# Shaping a nanobody against a bacterial YbaK domain protein

Target sequence: MLKNKNMSIPQKVIKFLAKREAKYEPIKHRTVYTAYDKAATLRVPQKIVGKTLVVKLGKNLALVLIPANKNLDKDKLKKTAHPLCGYPKKVDFVSERIIKNKLKGVKVGAVPPFGSLWKITTFADRGLIKNKKIIVSGGDYNWSIKISSNNLKKIVPDLVFGNFGKAKK

Starting nanobody sequence: QVKLQESGGGLVQPGESLTLSCAVSVRLRSIIATGWYRQAPGKQREMVASIMRFFGPTYLDSVKGRFTVSRDNTKNTVKLQMNSLKPEDTAIYYCNAVRNPGLDLQDYWGQGTQVTVSS

The two are predicted to dock like this:
């Protein structure tokens, strides 16, 4: 009889969190593919559920963490990036093929906001981070991570904050 | 508070090289962006080179190919290698670092180091 493990968050994510002594709560749930479905499934407000977008800022890959109830404001993201690395001329979403190839160790639709795993910068919307606790993807479709905003800032100390979420309606 | 101390400025001839160094009082892994600005007499301060931890460096167009910015996380230093110097590069060079101690980014500046390129 094969021995089952209690953990199904990907090992790459678990090792990252453990190395940084992160305090977090793993949350198992039914398969979800969107942050909207996650918020409904967990019966929590969408404003505390983060979705991690994978973008290209000029020639550089980046993660962008915004609330589930917001869309990305690409112009405001460029404005946030400007004083740090000059004017990126455009922001593009990247294909699932690129995500699968570059962000190894996690499921394409379940990227956690831990860009250090792949040596890429993470941007986080202030509207999400102002909440004391948030829920983010854990690296698989059945797993999320509940973590305080203070703990997220500690384990990703180079997070770049800005106002780049815009209302959907 | 982050303290920044520049060194390596001086007087050089056109075509020569200088290496500027900036000692940073905190670990560079906690710094979002660091780089070099310059200000010539009577002119506005301008970004010369900037580097984010995981992005490639960005350069002022007039220095591309001549200047190289780098970070040494072990020594907590940021360097600017300046090659093929021209009289137009004459300025005070300032080290800059950007940090996020809360929800807002904060800029920190060194006192500057003079670079003079004369014929």
């Amino acid at each position: 009889m094969l021995k089952n493990k209690n953990m199904s968050i990907p090992q790459k994510v678990i090792k990252f969190l453990a190395k940084r002594e992160a305090k977090y709560e793993p949350i198992k749930h039914r398969t979800v593919y969107t942050a909207y479905d996650k918020a409904a499934t967990l019966r929590v407000p969408q404003k505390i559920v983060g979705k991690t977008l994978v973008v290209k800022l000029g020639k550089n890959l980046a993660l962008v963490l915004i609330p589930a109830n917001k869309n990305l404001d690409k112009d405001k993201l460029k404005k946030t990036a400007h004083p740090l690395c000059g004017y990126p001329k455009k922001v593009d979403f990247v294909s699932e093929r690129i995500i699968k190839n570059k962000l190894k160790g996690v499921k394409v639709g379940a990227v956690p906001p831990f860009g250090s795993l792949w040596k890429i910068t993470t941007f986080a919307d202030r509207g999400l981070i102002k909440n004391k606790k948030i829920i983010v993807s854990g690296g698989d479709y059945n797993w999320s991570i509940k973590i305080s905003s203070n703990n997220l800032k500690k384990i990703v100390p180079d997070l770049v904050f800005g106002n780049f979420g815009k209302a959907k309606k | 508070q982050v303290k920044l101390q520049e060194s390596g400025g001086g007087l050089v001839q056109p075509g020569e090289s200088l290496t500027l160094s900036c000692a940073v009082s905190v670990r560079l892994r906690s710094i979002i962006a660091t780089g070099w600005y310059r200000q010539a007499p009577g002119k506005q301060r301008e970004m010369v080179a900037s580097i984010m931890r995981f992005f490639g460096p960005t350069y002022l167009d007039s220095v591309k190919g001549r200047f190289t910015v780098s970070r040494d996380n072990t020594k907590n230093t940021v360097k600017l290698q300046m090659n093929s110097l021209k009289p137009e590069d004459t300025a005070i060079y300032y080290c800059n670092a950007v940090r996020n101690p809360g929800l807002d980014l904060q800029d920190y500046w060194g006192q500057g180091t003079q670079v003079t390129v004369s014929s």

The target is a bacterial YbaK/aminoacyl-tRNA synthetase-associated domain-containing protein, possibly a single domain of it. The site includes a largely nonpolar stretch at Pro83, Leu84 and Cys85, strand residues such as Leu57, Phe123, Val160 and Phe161, and the charged side chains of Arg126, Lys153 and Asp158.

All structures here come from models, and every effect on binding is computed from them rather than measured. Residues are numbered sequentially along each chain, without an antibody numbering scheme. Each mutant is compared with the working design, the best sequence so far. At the outset this is the starting nanobody, which cannot be placed reliably on the target.

## The CDR3 loop

The first mutant carries p.Leu103Phe in the binder's CDR3. The short version: likely far better binding. The nanobody now has a defined position, with Phe103 lying against target Ile129, Ser149, Asn150, Lys153 and Phe161, and its backbone hydrogen-bonded to target Arg126. A broad, flat ring probably fills this space better than leucine does. The edit enters the working design.

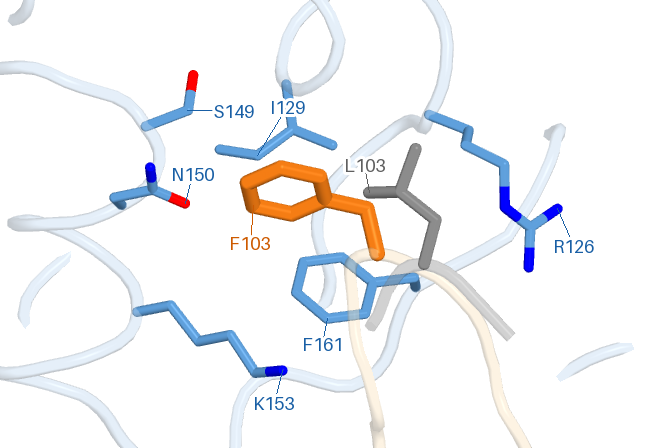
The p.Leu103Phe edit, with the old side chain gray, the new one orange, and target Arg126, Ile129, Ser149, Asn150, Lys153 and Phe161 blue. The close-ups each come from a single predicted structure, whose polar contacts are dashed; the text goes by what most predictions agree on, which may be fewer bonds.

In silico, p.Pro101His should not appreciably alter affinity for the target. Binder Pro101 only grazes target Lys153, and histidine finds no lasting partner. Some contacts shift elsewhere, including the loss of a backbone hydrogen bond from binder Asn100 to Lys153, but the side chain at 101 seems to contribute little. Proline stays.

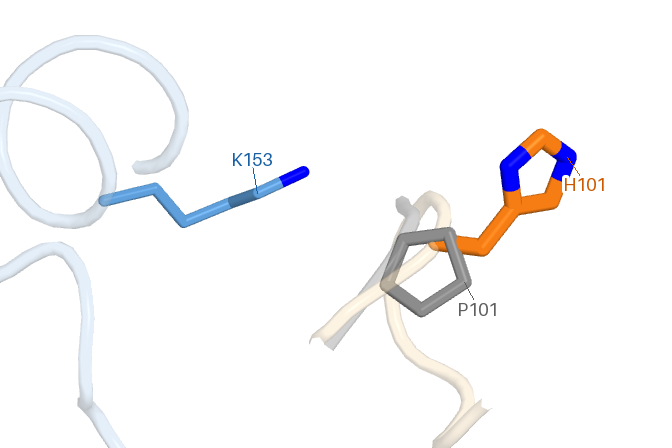
The p.Pro101His edit beside target Lys153.

Within the binder, the p.Val98Ile change greatly decreases predicted affinity. Valine rests on target Leu84, and isoleucine reaches Pro83 as well. However, binder Ile32 leaves target Asp158, and binder Asn100 loses hydrogen bonds to target Lys153 and Pro157. The extra carbon may push neighbouring parts of the binder out of place, so that a local gain costs more elsewhere. Valine is kept.

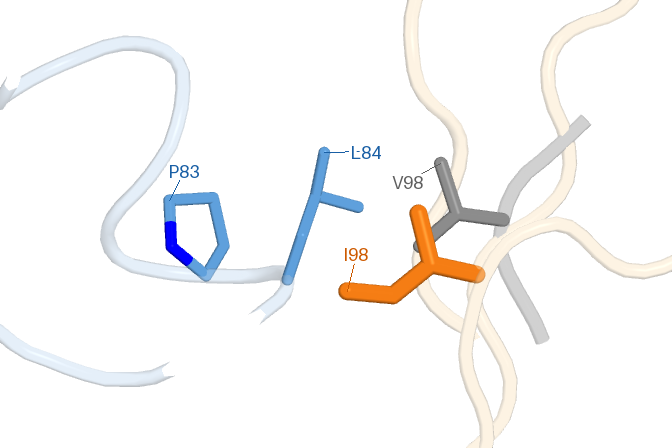
The p.Val98Ile edit with target Pro83 and Leu84.

With p.Phe103Ile present, the binder's hold on the target is expected to loosen sharply. The ring's contacts around target Ile129 and Phe161 give way to a complex with no dependable arrangement. Isoleucine is hydrophobic, as the original leucine is, which suggests that this position needs a particular size and shape too. The edit is dropped.

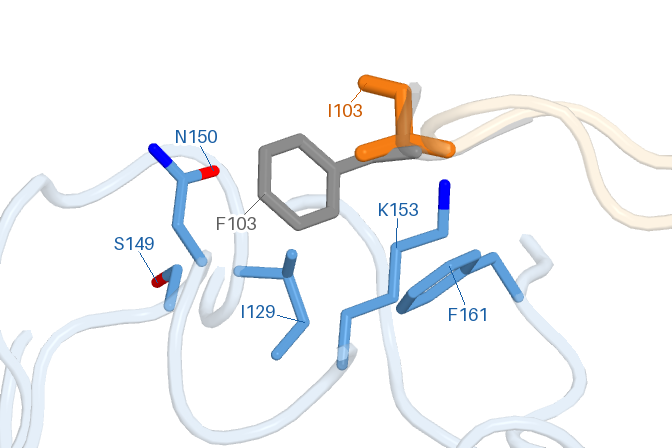
The p.Phe103Ile edit among target Ile129, Ser149, Asn150, Lys153 and Phe161.

## CDR2 and the middle of CDR3

For this binder, p.Phe54Tyr is predicted to help binding. In CDR2, Phe54 touches target Ser116, Lys119 and Ile120, and tyrosine keeps the contacts with Lys119 and Ile120. Its hydroxyl may suit these partly polar surroundings, but no new hydrogen bond appears, and the contacts do not explain the gain. Tyr54 joins Phe103 in the working design.

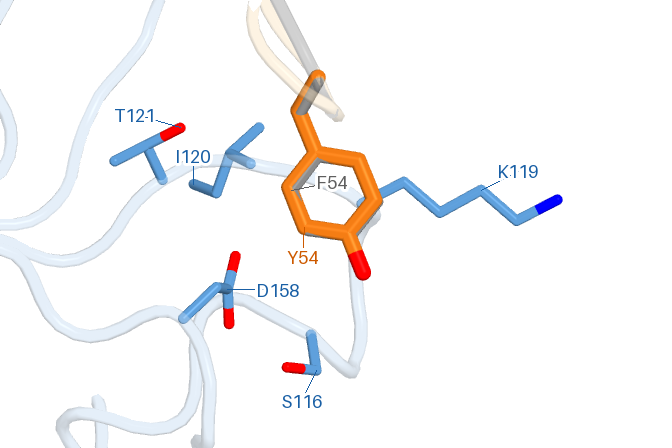
The p.Phe54Tyr edit near target Ser116, Lys119, Ile120, Thr121 and Asp158.

Modelled binding under p.Ser50Ile is severely impaired. Ser50, in the binder's CDR2, hydrogen-bonds to the backbone of target Leu84, whereas isoleucine, lacking a hydroxyl, can only lean on that residue. Binder Tyr37 also loses its bond to the backbone of target Pro83. New packing elsewhere apparently cannot make up for placing a bulky nonpolar group against polar backbone atoms. Serine remains.

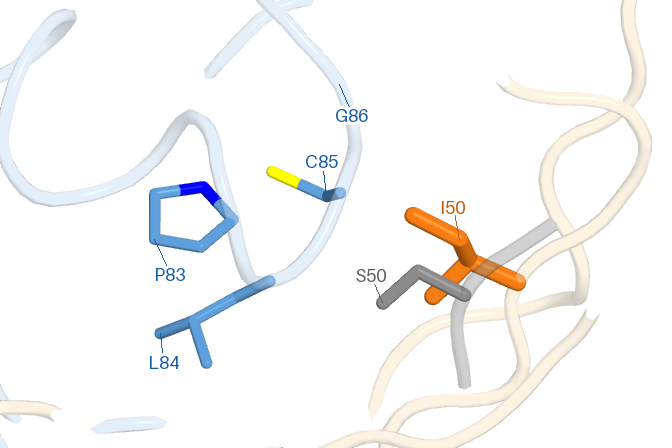
The p.Ser50Ile edit alongside target Pro83, Leu84, Cys85 and Gly86.

The short version for p.Gly102Arg: likely much worse binding. Gly102 in CDR3 makes a backbone hydrogen bond to target Lys153, while the arginine mutant has no reliable placement. The loop may need glycine's small size or unusual backbone angles, and a positive charge near Lys153 could also be unfavorable. Glycine is retained.

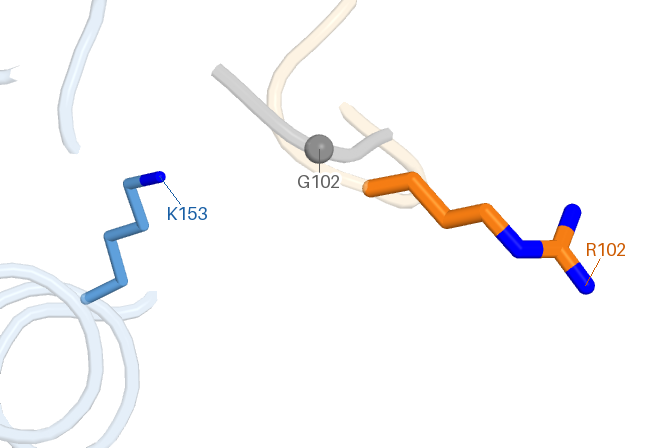
The p.Gly102Arg edit next to target Lys153.

In silico, p.Met52Ser should raise affinity for the target. Methionine in CDR2 touches target Leu84 and Cys85, and serine touches only Leu84. Around it, binder Ala33 gains contact with target Pro83, and framework Met47 with target His82. Binder Ser50 moves its hydrogen bond from the backbone of Leu84 to that of Pro83, while binder Tyr37 and Thr58 lose their bonds to the target backbone. A smaller side chain plausibly lets this face settle into a better fit. Ser52 is carried forward with Tyr54 and Phe103.

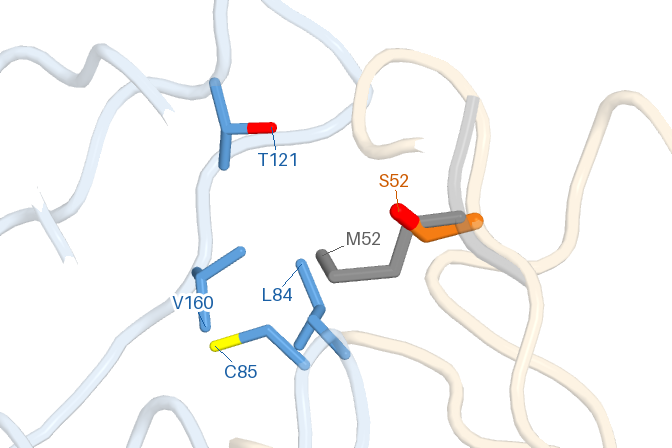
The p.Met52Ser edit with target Leu84, Cys85, Thr121 and Val160.

## The patches around target Ile129 and Phe123

Within the binder, p.Phe103Glu causes a large fall in computed affinity. Glutamate preserves the backbone hydrogen bond to target Arg126 but none of the ring's packing, and binder Asn100 and Gly102 both lose their bonds to target Lys153. Although basic residues are nearby, a carboxylate seems a poor match for the nonpolar surface of target Ile129 and Phe161. The working design is unchanged.

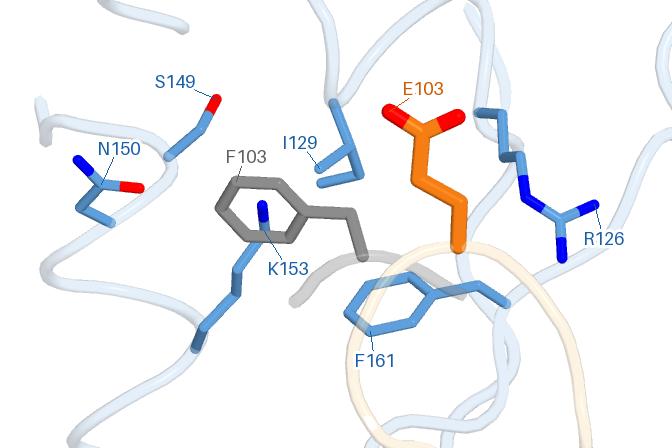
The p.Phe103Glu edit amid target Arg126, Ile129, Lys153 and Phe161.

Once p.Phe55Thr is present, the binder's hold is predicted to weaken greatly. Phe55 in CDR2 spans target Leu57, Asn60, Ala62, Leu84, Cys85, Thr121 and Phe123. With threonine, no trustworthy bound structure emerges. Its short, branched side chain probably cannot cover this wide, mostly hydrophobic patch, and the edit is set aside.

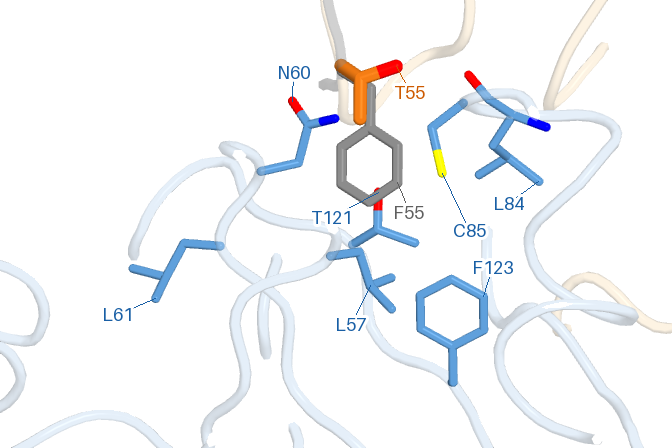
The p.Phe55Thr mutant laid onto the working design's pose, near target Leu57, Leu84, Cys85 and Phe123.

For this binder, p.Phe55Ser is expected to hinder binding severely. The ring that bridges target Leu57, Leu84 and Phe123 is again removed, and the nanobody's position again becomes uncertain. Serine lacks threonine's branch, so the shared result points to missing nonpolar bulk more than to awkward branching. Phe55 stays.

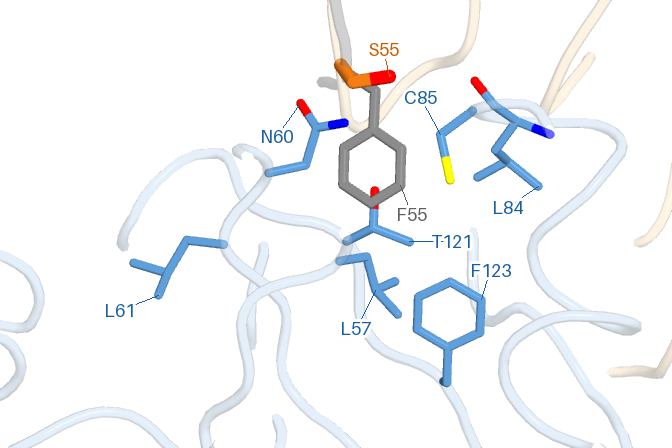
The p.Phe55Ser mutant overlaid on the working design's pose, with target Leu57, Asn60, Thr121 and Phe123.

## CDR3 beside target Arg126 and Val160

Predicted binding under p.Asp104Gly is strongly impaired. Binder Asp104 forms a salt bridge with target Arg126, which glycine scarcely reaches. Contacts also rearrange farther away: binder Ser52 gains a hydrogen bond to the backbone of target Leu84, while binder Ser50 and Asn100 lose theirs to target Pro83 and Lys153, respectively. Either the missing charge or a more flexible loop could be responsible, and this mutant alone cannot separate them. It is not adopted.

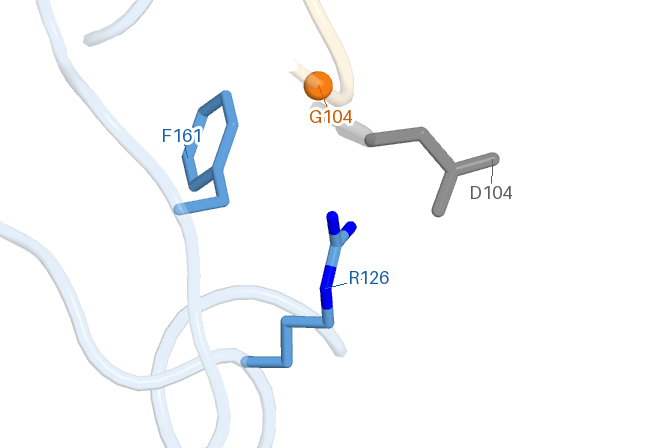
The p.Asp104Gly edit beside target Arg126 and Phe161.

In short, p.Asp104Leu likely brings no real change in binding. Leucine also gives up the salt bridge and merely brushes target Arg126 and Phe161, yet the rest of the interface holds. The charge pair therefore appears dispensable, and the glycine result is better explained by excess backbone freedom. With no clear gain, the working design keeps Asp104.

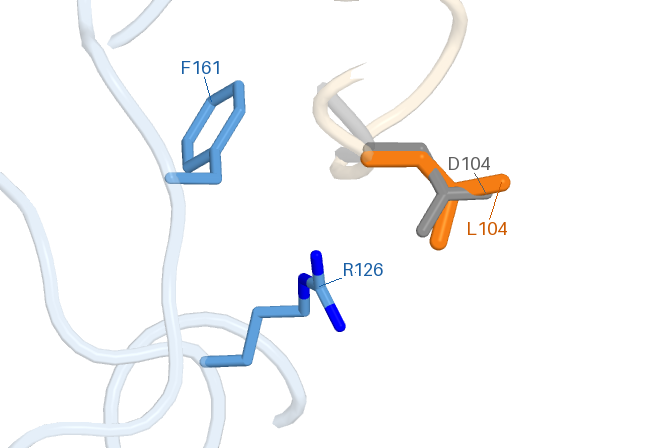
The p.Asp104Leu edit beside target Arg126 and Phe161.

In silico, p.Phe103Pro should lower affinity substantially. The backbone bond to target Arg126 survives, but the side-chain packing disappears, along with the hydrogen bonds from binder Asn100 to target Pro157 and from binder Gly102 to target Lys153. Proline's small ring closes onto its own backbone and presumably cannot reach the surface that phenylalanine covers. The edit is discarded.

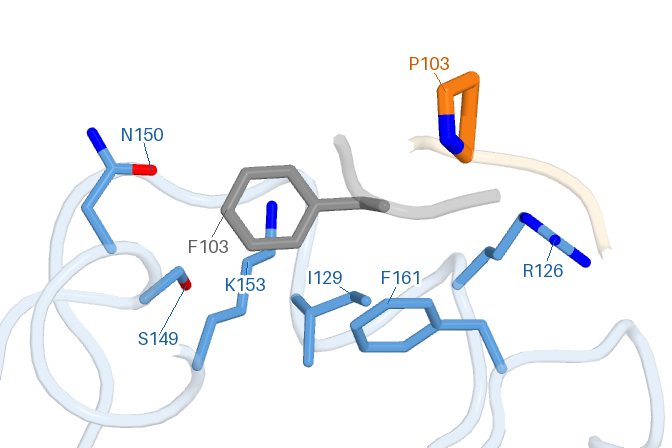
The p.Phe103Pro edit with target Arg126, Ile129, Lys153 and Phe161.

Within the binder, the p.Leu105Phe change decreases modelled affinity. Leu105 in CDR3 sits against target Val160. Phenylalanine keeps that contact and adds target Thr80 and Pro83, while binder Tyr37 meets target His82. These added contacts do not account for the decline, though the larger ring may fit only with some strain. Leucine is kept.

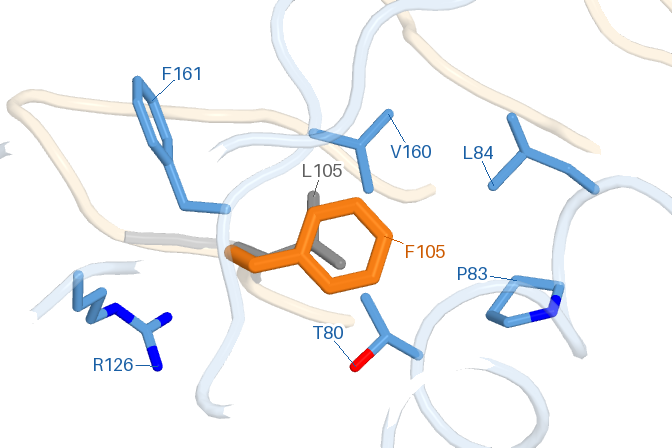
The p.Leu105Phe edit near target Thr80, Pro83, Leu84 and Val160.

With p.Phe103Ile, now in a design containing Ser52 and Tyr54, the binder's hold is again expected to loosen sharply. This time the complex can be placed, and isoleucine retains the backbone bond to target Arg126 without the ring's packing. Binder Asn100 loses its bonds to target Lys153 and Pro157. Gains in CDR2, including a hydrogen bond from Tyr54 to target Asp158, apparently do not compensate, and Phe103 remains.

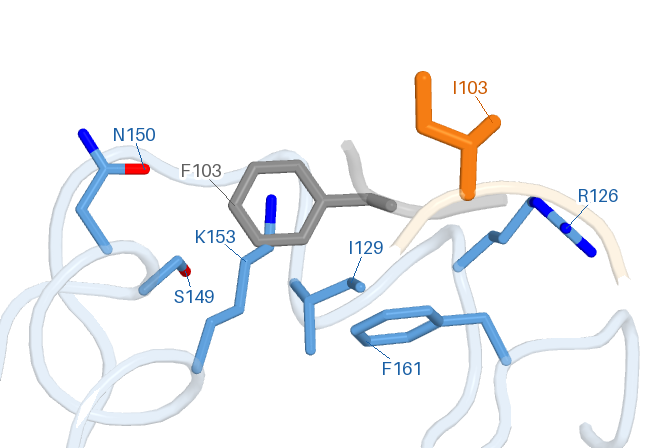
The p.Phe103Ile edit among target Arg126, Ile129, Ser149, Asn150, Lys153 and Phe161.

For this binder, p.Leu105Tyr is predicted to hinder binding greatly. Tyrosine gives up leucine's contact with target Val160 and only skims target Thr80 and Arg126. Binder Asn100 and Gly102 lose their bonds to target Lys153 as well. Both aromatic replacements may be too bulky here, with tyrosine's hydroxyl perhaps adding a polar mismatch. Leu105 stays.

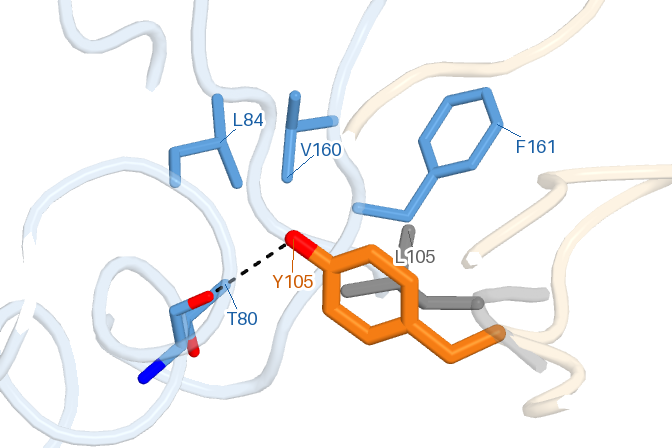
The p.Leu105Tyr edit near target Thr80, Leu84, Val160 and Phe161.

## CDR2 beside target Leu57

Computed binding under p.Phe55Arg is heavily impaired. Where phenylalanine nestles among target Leu57, Ala62, Leu84 and Phe123, arginine leaves the binder without a credible bound position. Arginine is large, so size alone seems insufficient. Together with threonine and serine, it suggests that this patch needs a side chain that is both bulky and nonpolar. The edit is not taken up.

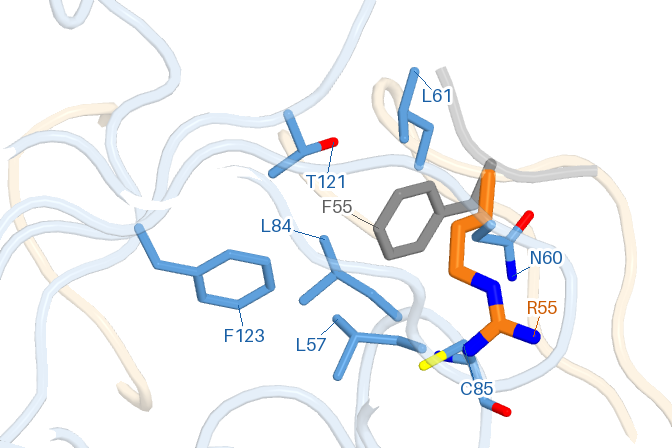
The p.Phe55Arg mutant laid onto the working design's pose, with target Leu57, Leu84, Cys85 and Phe123.

## The whole interface

The best design overall combines p.Leu103Phe, p.Phe54Tyr and p.Met52Ser. It is predicted to bind far better than the starting nanobody, and its interface is modelled with confidence.

Final sequence: QVKLQESGGGLVQPGESLTLSCAVSVRLRSIIATGWYRQAPGKQREMVASISRYFGPTYLDSVKGRFTVSRDNTKNTVKLQMNSLKPEDTAIYYCNAVRNPGFDLQDYWGQGTQVTVSS

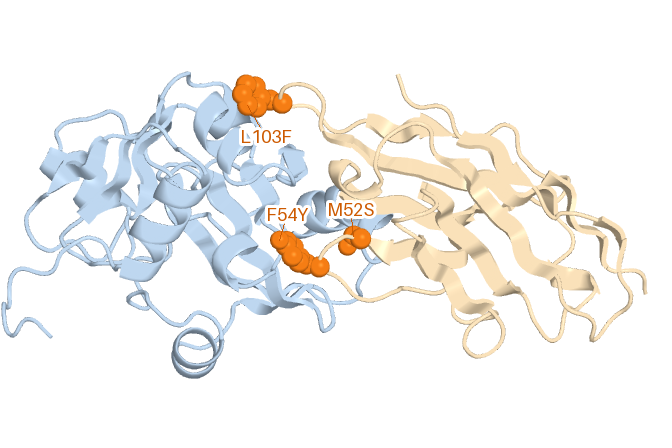
The final complex, with the target pale blue, the binder pale orange and the side chains that differ from the start as orange spheres.

The predictions favor a binder built around aromatic anchors in CDR3 and CDR2. Binder Phe103 covers the surface by target Ile129, Lys153 and Phe161, where leucine, isoleucine, proline and glutamate all fare far worse. Binder Phe55 covers the patch by target Leu57, Leu84 and Phe123, where small polar residues and arginine are strongly disfavored. Other aromatic residues are untested at both positions.

Against target Pro83 and Leu84, the models prefer compact binder side chains: a hydrogen-bonding serine at 50, serine over methionine at 52, and valine over isoleucine at 98. Tyrosine is favored at binder position 54, and leucine over an aromatic ring at 105. Binder Asn100 and Gly102 supply hydrogen bonds around target Lys153 and Pro157 that many of the poorer mutants disturb. Position 101 tolerates histidine, and 104 accepts aspartate or leucine. The changes to avoid, by these predictions, are removing either anchor ring, adding bulk at 50, 98, 102 or 105, and placing glycine at 104.